Scientist: The target is a bacterial KTSC domain-containing protein: MIKTLTKVNSSMVYAVGYDPDEELLEVVFTSGKIWGYENVPKEEYKSLINSRSIGSYMKENIIDCYPDFSIS

The starting antibody Fv, numbered sequentially along each chain, is: VH: EVKLVESGGGLVQPGGSLRLACATSGFTFSNADYSWVRQPPGKALEWLGFIRTKRRGETTEYSASVKGRFTISRDNSQSSLYLQMNTLRAEDSATYYCARPGVKDEPGKEYWGQGTLVTVSA VL: DIVMTQSPSSLAVSAGEKVTMNCKSSQSVYNSDFQINKLAWYQQKPGQSPKLLIYWASNRASGVPDRFTGSGSGTDFALTISSVQAEDLAVYYCKQSLGLITFGGGTKLEIK

Predicted starting complex, target first:
Amino acid sequence: MIKTLTKVNSSMVYAVGYDPDEELLEVVFTSGKIWGYENVPKEEYKSLINSRSIGSYMKENIIDCYPDFSIS
Amino acid sequence: EVKLVESGGGLVQPGGSLRLACATSGFTFSNADYSWVRQPPGKALEWLGFIRTKRRGETTEYSASVKGRFTISRDNSQSSLYLQMNTLRAEDSATYYCARPGVKDEPGKEYWGQGTLVTVSA
Amino acid sequence: DIVMTQSPSSLAVSAGEKVTMNCKSSQSVYNSDFQINKLAWYQQKPGQSPKLLIYWASNRASGVPDRFTGSGSGTDFALTISSVQAEDLAVYYCKQSLGLITFGGGTKLEIK
Repeated sequence: MIKTLTKVNSSMVYAVGYDPDEELLEVVFTSGKIWGYENVPKEEYKSLINSRSIGSYMKENIIDCYPDFSIS
Repeated sequence: EVKLVESGGGLVQPGGSLRLACATSGFTFSNADYSWVRQPPGKALEWLGFIRTKRRGETTEYSASVKGRFTISRDNSQSSLYLQMNTLRAEDSATYYCARPGVKDEPGKEYWGQGTLVTVSA
Repeated sequence: DIVMTQSPSSLAVSAGEKVTMNCKSSQSVYNSDFQINKLAWYQQKPGQSPKLLIYWASNRASGVPDRFTGSGSGTDFALTISSVQAEDLAVYYCKQSLGLITFGGGTKLEIK
């Protein structure tokens, strides 16, 4: 779905993509699985990619906080 | 303040139909998935199914116990969730709850209604 | 479906005592993508709707007192109440959400 992914340094997350018009966050996990998260504000995405620990940020702020769906 | 209120319960004969509603307020209804859960008197909780957001096509999933007989729907303009129950059986007698998953800043916190009682008996 | 088995089915204790109740799943409820156990505990007091106590096996939900502790991983989980109070009279359910949601049969806690 999202055409531009940002590779990150994390044991949990391989890459992240964000569509500000749809408020859609896509997360590529190191498992190879891709999940989407709906209604994610741009400020949340910016905080995620700038956090000291992407994996910890995901658990504290993203997982089970937004409607999610498996992409692959 | 988040609120979910079920209604539409009552007494119905086996083979009958009933439509439950879950009226919501205090949050943006359209931004969440929703579940129905039931509990027969004195027995355990049983998840029945859920309905996805409009962006995910409002698609549904059901437990095997109700698949084909129950239909979950939502009306985003009325901030309401529905459960259409057809071909009711005595074992469908229960308190029915609607539930919403957690919101931002409270991961894992869920909201439940108070429940509405359905009694299926001859 | 993932079957959730709770034990004991009921117990009675005096206020101030420590209790532990168990939940076993028929298969692992660990999500390796998110690195979490999709296991929750609920409290249902008489005449009330269920209230979430613990999510991801060990995280307390908002407003839940520190005396409630969740533990375990994979298939074996426990809820511990370190010093039971009179208001803890309830049935406690575990729930898994890795697959289609299923609940355990419940553990009824009574206060002597």

Colleague: Every structure here is a computed model, and every outcome is a prediction rather than a measurement.

Scientist: What happens with light I36R? The isoleucine rests against target K59.

Colleague: It is predicted to be very harmful. The arginine still touches target K59 and hydrogen-bonds to its backbone, but light W56 loses its packing against target K59 and I63. A long, positive side chain beside a lysine may unsettle this patch.

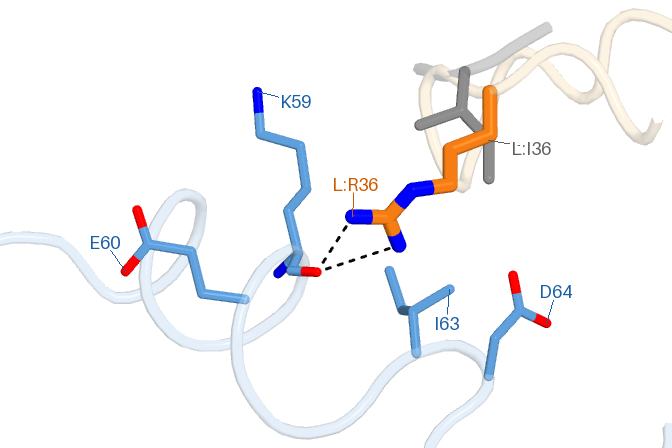
Light I36R near target K59, E60, I63 and D64, with the old side chain gray, the new one orange and target residues blue. Each close-up shows one of several predicted models, with close polar atoms joined by dashes; the text goes by what most predictions agree on, which may be fewer bonds.

Scientist: How about heavy K104R with light F34M and I36F? Heavy K104 pairs with target E44 and contacts N61 and Y66. Light F34 lies against target F29, W35 and I63, and light I36 against target K59.

Colleague: That mutant comes out far behind in the prediction. It has no reliable docked arrangement, so the contacts cannot tell us which swap is responsible.

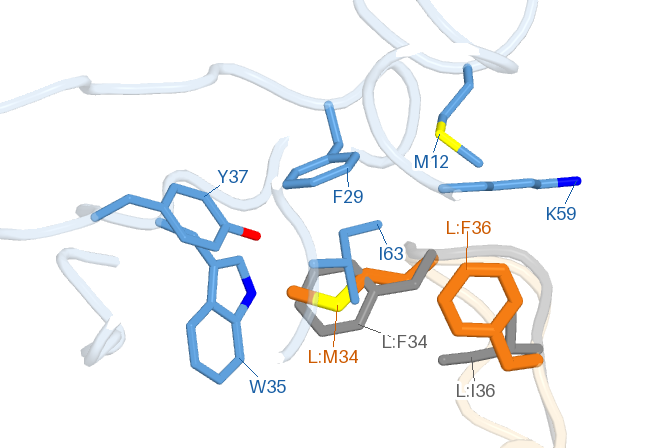
Light F34M and I36F with target F29, W35, K59 and I63.

Scientist: Light W56 covers target K59, I63 and D64, and hydrogen-bonds to that aspartate. What does W56Q do?

Colleague: It is predicted to be harmless, with no real gain, so the start remains the running best. Glutamine keeps the bond to target D64 and adds one to the K59 backbone, perhaps offsetting the lost ring packing.

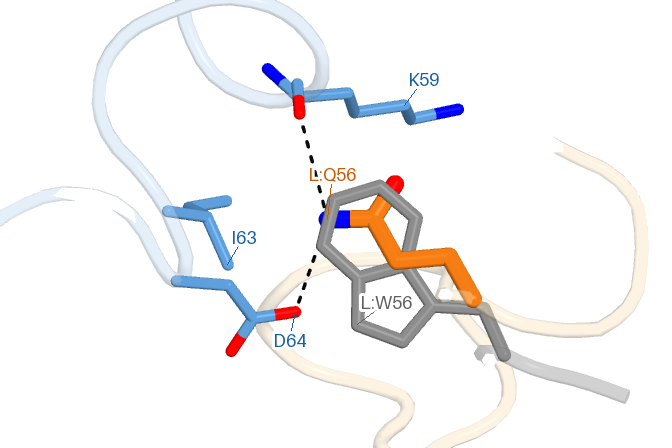
Light W56Q with target K59, I63 and D64.

Scientist: And light D33K with F34Y? Light D33 hydrogen-bonds to target S31 and W35 and touches F29 and K33, beside the hydrophobic patch under light F34.

Colleague: This is a far poorer predicted binder, with no dependable placement on the target. Reversing the charge near target K33 and removing a hydrogen-bond acceptor could explain it, though the tyrosine may contribute.

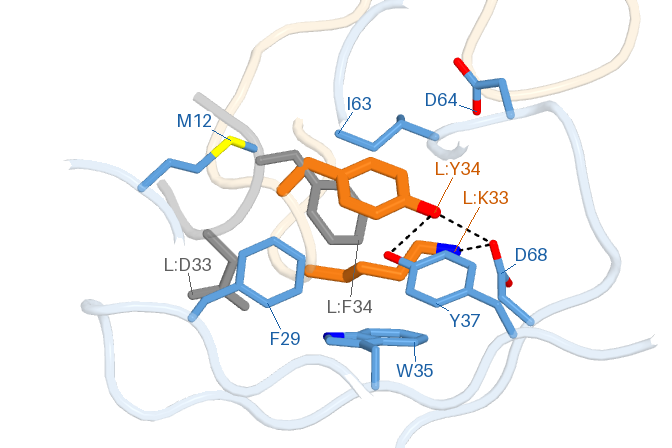
Light D33K and F34Y with target F29, W35, Y37 and I63.

Scientist: Suppose those positions take light D33Q and F34M, alongside heavy V103I, where the valine only grazes target C65?

Colleague: The combination is computed to be strongly unfavorable, and again the binding mode is uncertain. Glutamine is longer than aspartate and uncharged, so it may fit poorly by target S31 and W35, but that swap is not isolated.

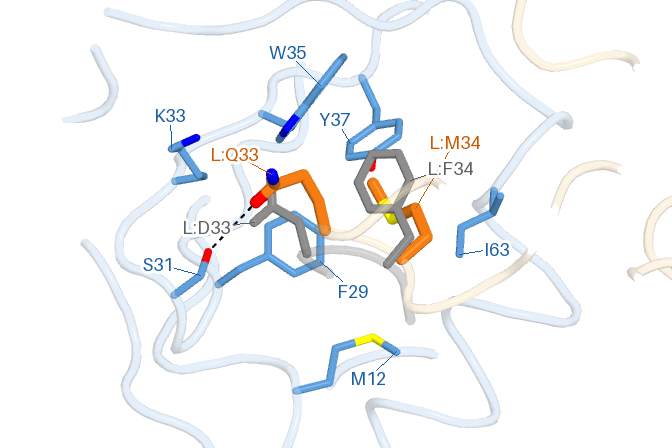
Light D33Q and F34M with target F29, S31, K33 and W35.

Scientist: What about heavy D105G? The aspartate has no lasting contact with the target.

Colleague: It is predicted to be helpful, and this mutant becomes the running best. Glycine just brushes target E60 and C65, and heavy K104 loses a hydrogen bond to target N61, so the contacts explain little. Removing a negative charge near target E60, or letting the loop bend differently, may help.

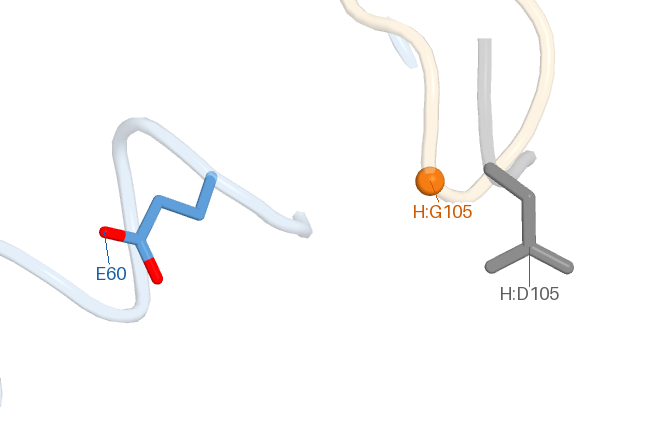
Heavy D105G near target E60.

Scientist: On that background, what do heavy R56W and G102M do? The arginine leans on target F69, and the glycine skims target D64 and C65.

Colleague: They come out far behind in the prediction. Tryptophan contacts target E38 and F69, and methionine reaches D64. Light D33 gains a salt bridge to target K33 but loses its hydrogen bond to target W35, so the added bulk may shift how the antibody sits.

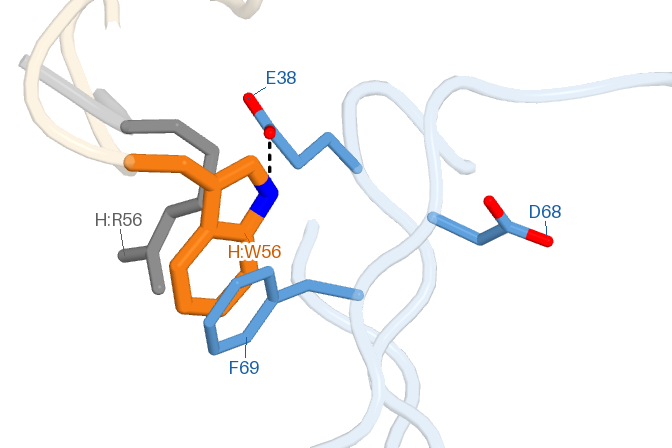
Heavy R56W with target E38, D68 and F69.

Scientist: What about heavy N31H with light F34M? The asparagine touches target N39 and bonds to it through its own backbone, while the phenylalanine meets target F29, W35 and I63.

Colleague: This is a better predicted binder, and both swaps join the running best. Histidine keeps the same contacts, while methionine keeps its predecessor's and adds target Y37. A flexible chain may fit that aromatic patch better, though neither swap can take sole credit. Evidently light F34M is acceptable with suitable partners.

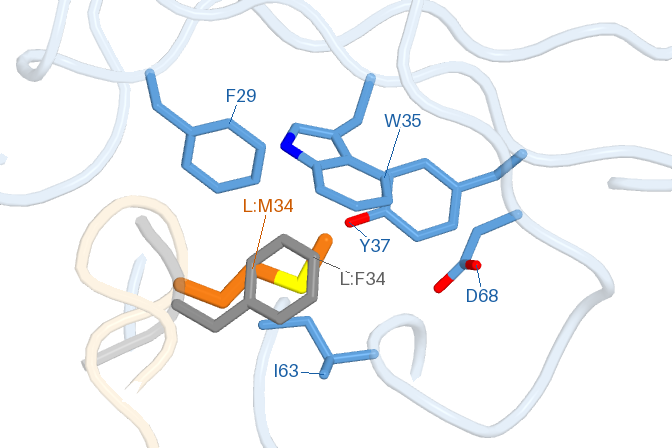
Light F34M with target F29, W35, Y37 and I63.

Scientist: How do heavy R56A, G102I and G108R fare? Heavy R56 now lies against target E38 and F69. Both glycines graze target D64, and heavy G102 also grazes target C65.

Colleague: Together they are predicted to be very harmful. The new arginine bonds to the target backbone at K59, E60 and I63, and isoleucine meets target C65. However, alanine gives up target F69, light D33 loses its bond to target W35, and light M34 leaves target Y37. Those losses plausibly outweigh the new bonds.

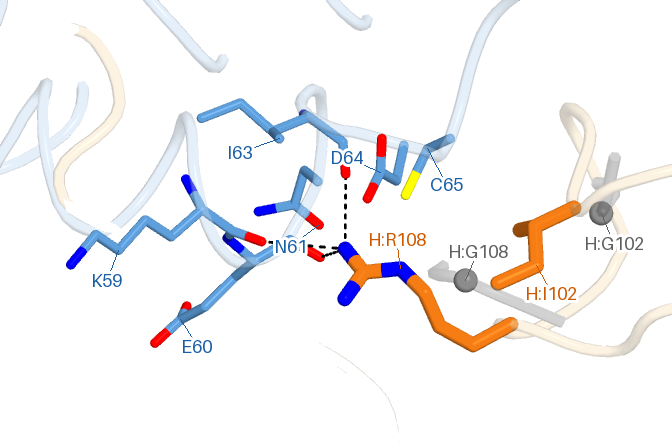
Heavy G108R and G102I with target K59, E60, I63 and C65, with the old binder laid onto the new pose.

Scientist: And heavy K104P with G108Q? The lysine contacts target N61 and forms a salt bridge with E44, while the glycine skims target D64.

Colleague: They come out about level in the prediction, so neither is kept. Proline rests on target Y66, and glutamine bonds to the backbone of target I63. These contacts may compensate for the salt bridge, or it may contribute little.

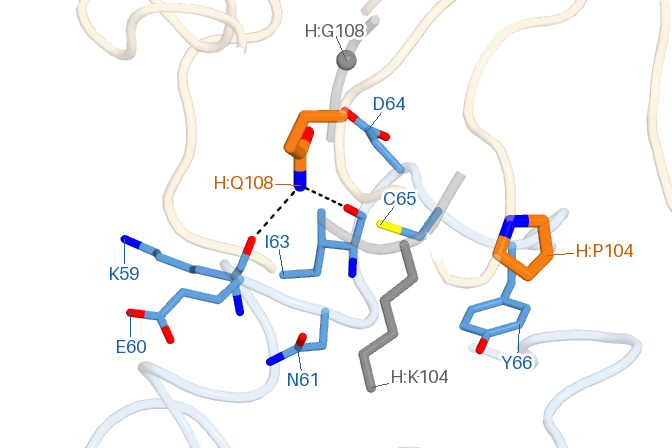
Heavy K104P and G108Q with target N61, I63, D64 and Y66.

Scientist: What of heavy R55Y and G105V with light D33N? Heavy R55 pairs with target E22 and touches E38, heavy G105 brushes target E60 and C65, and light D33 bonds to target S31 and W35.

Colleague: The mutant is computed to be strongly unfavorable, with no trustworthy pose to inspect. Light D33 again loses its charge, which is suggestive, but either heavy swap could also be responsible.

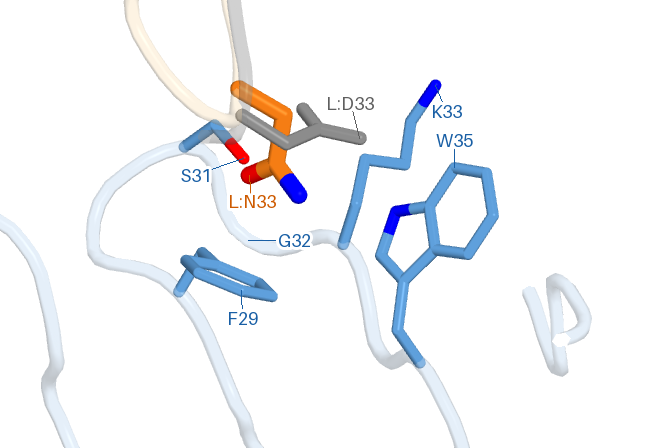
Light D33N with target F29, S31, K33 and W35, with the mutant laid onto the earlier design's pose.

Scientist: What if heavy R55K replaces that arginine by target E22 and E38, and heavy G102R replaces the glycine by target D64 and C65?

Colleague: That is a poorer predicted binder. Lysine keeps a bond to the target E22 backbone and adds one to N39, but lacks the salt bridge. The new arginine hardly engages the target. Heavy P107 loses target C65 and light M34 loses target Y37, suggesting a less comfortable fit.

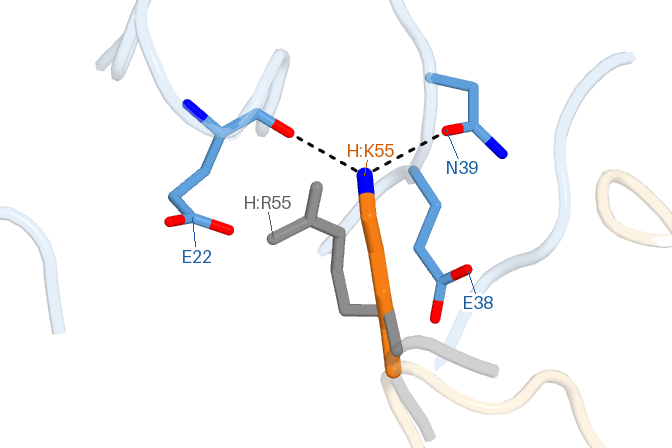
Heavy R55K with target E22, E38 and N39.

Scientist: How about heavy H31N and G105N with light Q35E? The histidine contacts target N39, the glycine brushes target E60 and C65, and the glutamine touches target M12 while its backbone bonds to target K59.

Colleague: The set is computed to be roughly neutral, and the running best stands. Heavy N31 and light E35 preserve those contacts, probably in part because their hydrogen bonds use the backbone. Heavy N105 scarcely touches the target. A new backbone bond between heavy G108 and target D64 may balance lost contacts with target E44 and Y37.

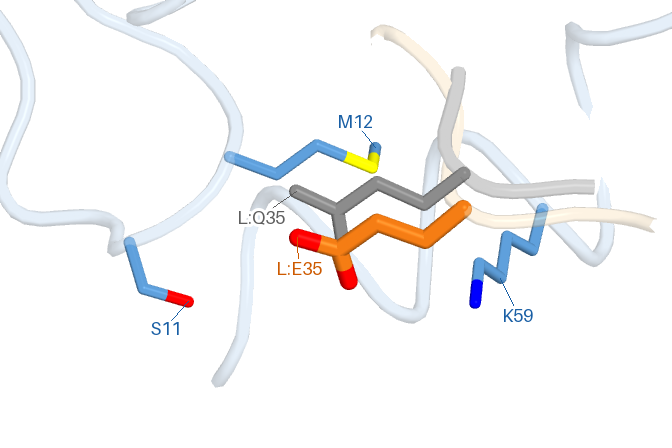
Light Q35E with target S11, M12 and K59.

Scientist: What about heavy R55T and K104P with light A61Y? The arginine and lysine form salt bridges with target E22 and E44, respectively, while the alanine makes no consistent contact.

Colleague: This mutant comes out ahead in the prediction and becomes the running best. Proline sits on target Y66, and heavy P107 gains target E60. Threonine only grazes target E38, and tyrosine stays off the interface. Proline might favorably stiffen the loop, but its earlier combination is neutral, so the cause is unresolved. The gain comes despite losing both salt bridges and bringing heavy D33 near the similarly charged target E38.

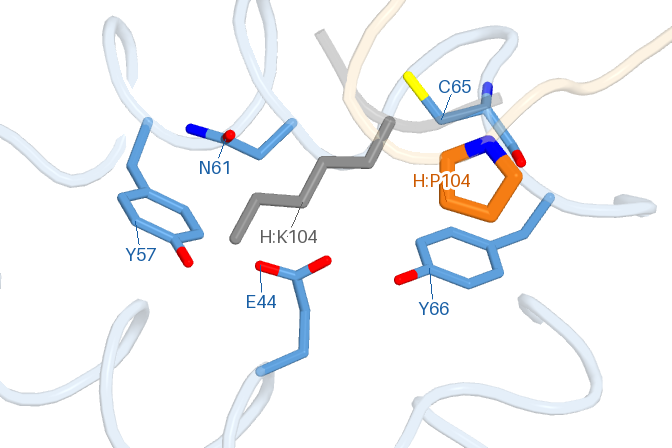
Heavy K104P with target E44, N61, C65 and Y66.

Scientist: And heavy G105A with light W56I? The glycine lightly touches target E60, N61 and C65. The tryptophan covers target K59, I63 and D64, bonding to D64.

Colleague: The pair is predicted to be very harmful. Isoleucine touches target K59 and D64, but cannot make the hydrogen bond that both tryptophan and glutamine supply. Alanine brushes target Y66, while heavy P107 loses target E60 and C65. Either the missing bond or a displaced loop could matter.

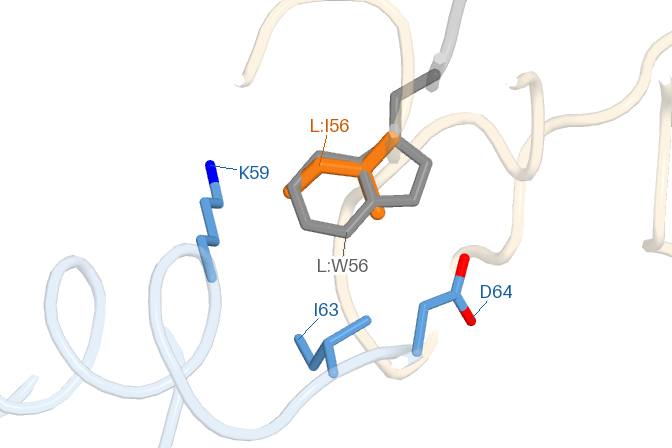
Light W56I with target K59, I63 and D64.

Scientist: Which design is best overall?

Colleague: The one carrying heavy N31H, R55T, K104P and D105G with light F34M and A61Y. It is a far better predicted binder than the start, and its interface is modelled with confidence. Its sequence is: VH: EVKLVESGGGLVQPGGSLRLACATSGFTFSHADYSWVRQPPGKALEWLGFIRTKTRGETTEYSASVKGRFTISRDNSQSSLYLQMNTLRAEDSATYYCARPGVPGEPGKEYWGQGTLVTVSA VL: DIVMTQSPSSLAVSAGEKVTMNCKSSQSVYNSDMQINKLAWYQQKPGQSPKLLIYWASNRYSGVPDRFTGSGSGTDFALTISSVQAEDLAVYYCKQSLGLITFGGGTKLEIK

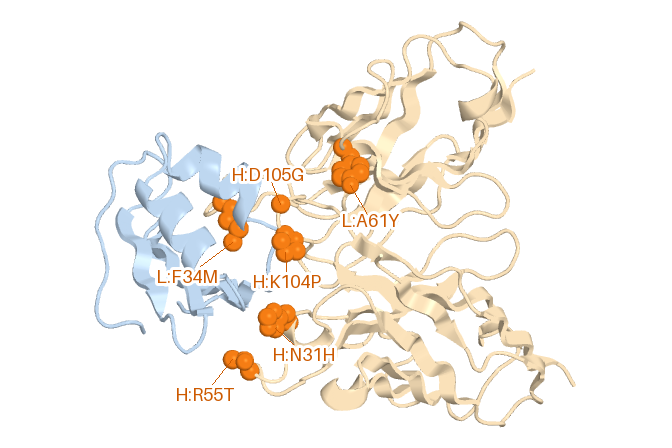
The whole final complex, with the target pale blue, the binder pale orange and side chains that differ from the start as orange spheres.

Scientist: So what does this target want from a binder?

Colleague: On the light chain, the predictions favor aspartate at 33, bonding to target S31 and W35, and a hydrophobic side chain such as methionine at 34, against target F29, W35, Y37 and I63. Target D64 takes a salt bridge from light K38 and a hydrogen bond from light 56, where tryptophan or glutamine serves.

On the heavy chain, they favor glycine over aspartate at 105. The best model has prolines at 104 and 107 against target Y66, C65 and E60, and the backbone of heavy 31 bonding to target N39. Heavy T53 and R56 cover target E38, P67 and F69, while salt bridges to target E22 and E44 appear dispensable.

The predictions argue against arginine at light 36. Less certainly, because these swaps come only in combinations, they also disfavor replacing light D33 or heavy R56, adding bulk at heavy 102, and leaving light 56 without a hydrogen-bond donor.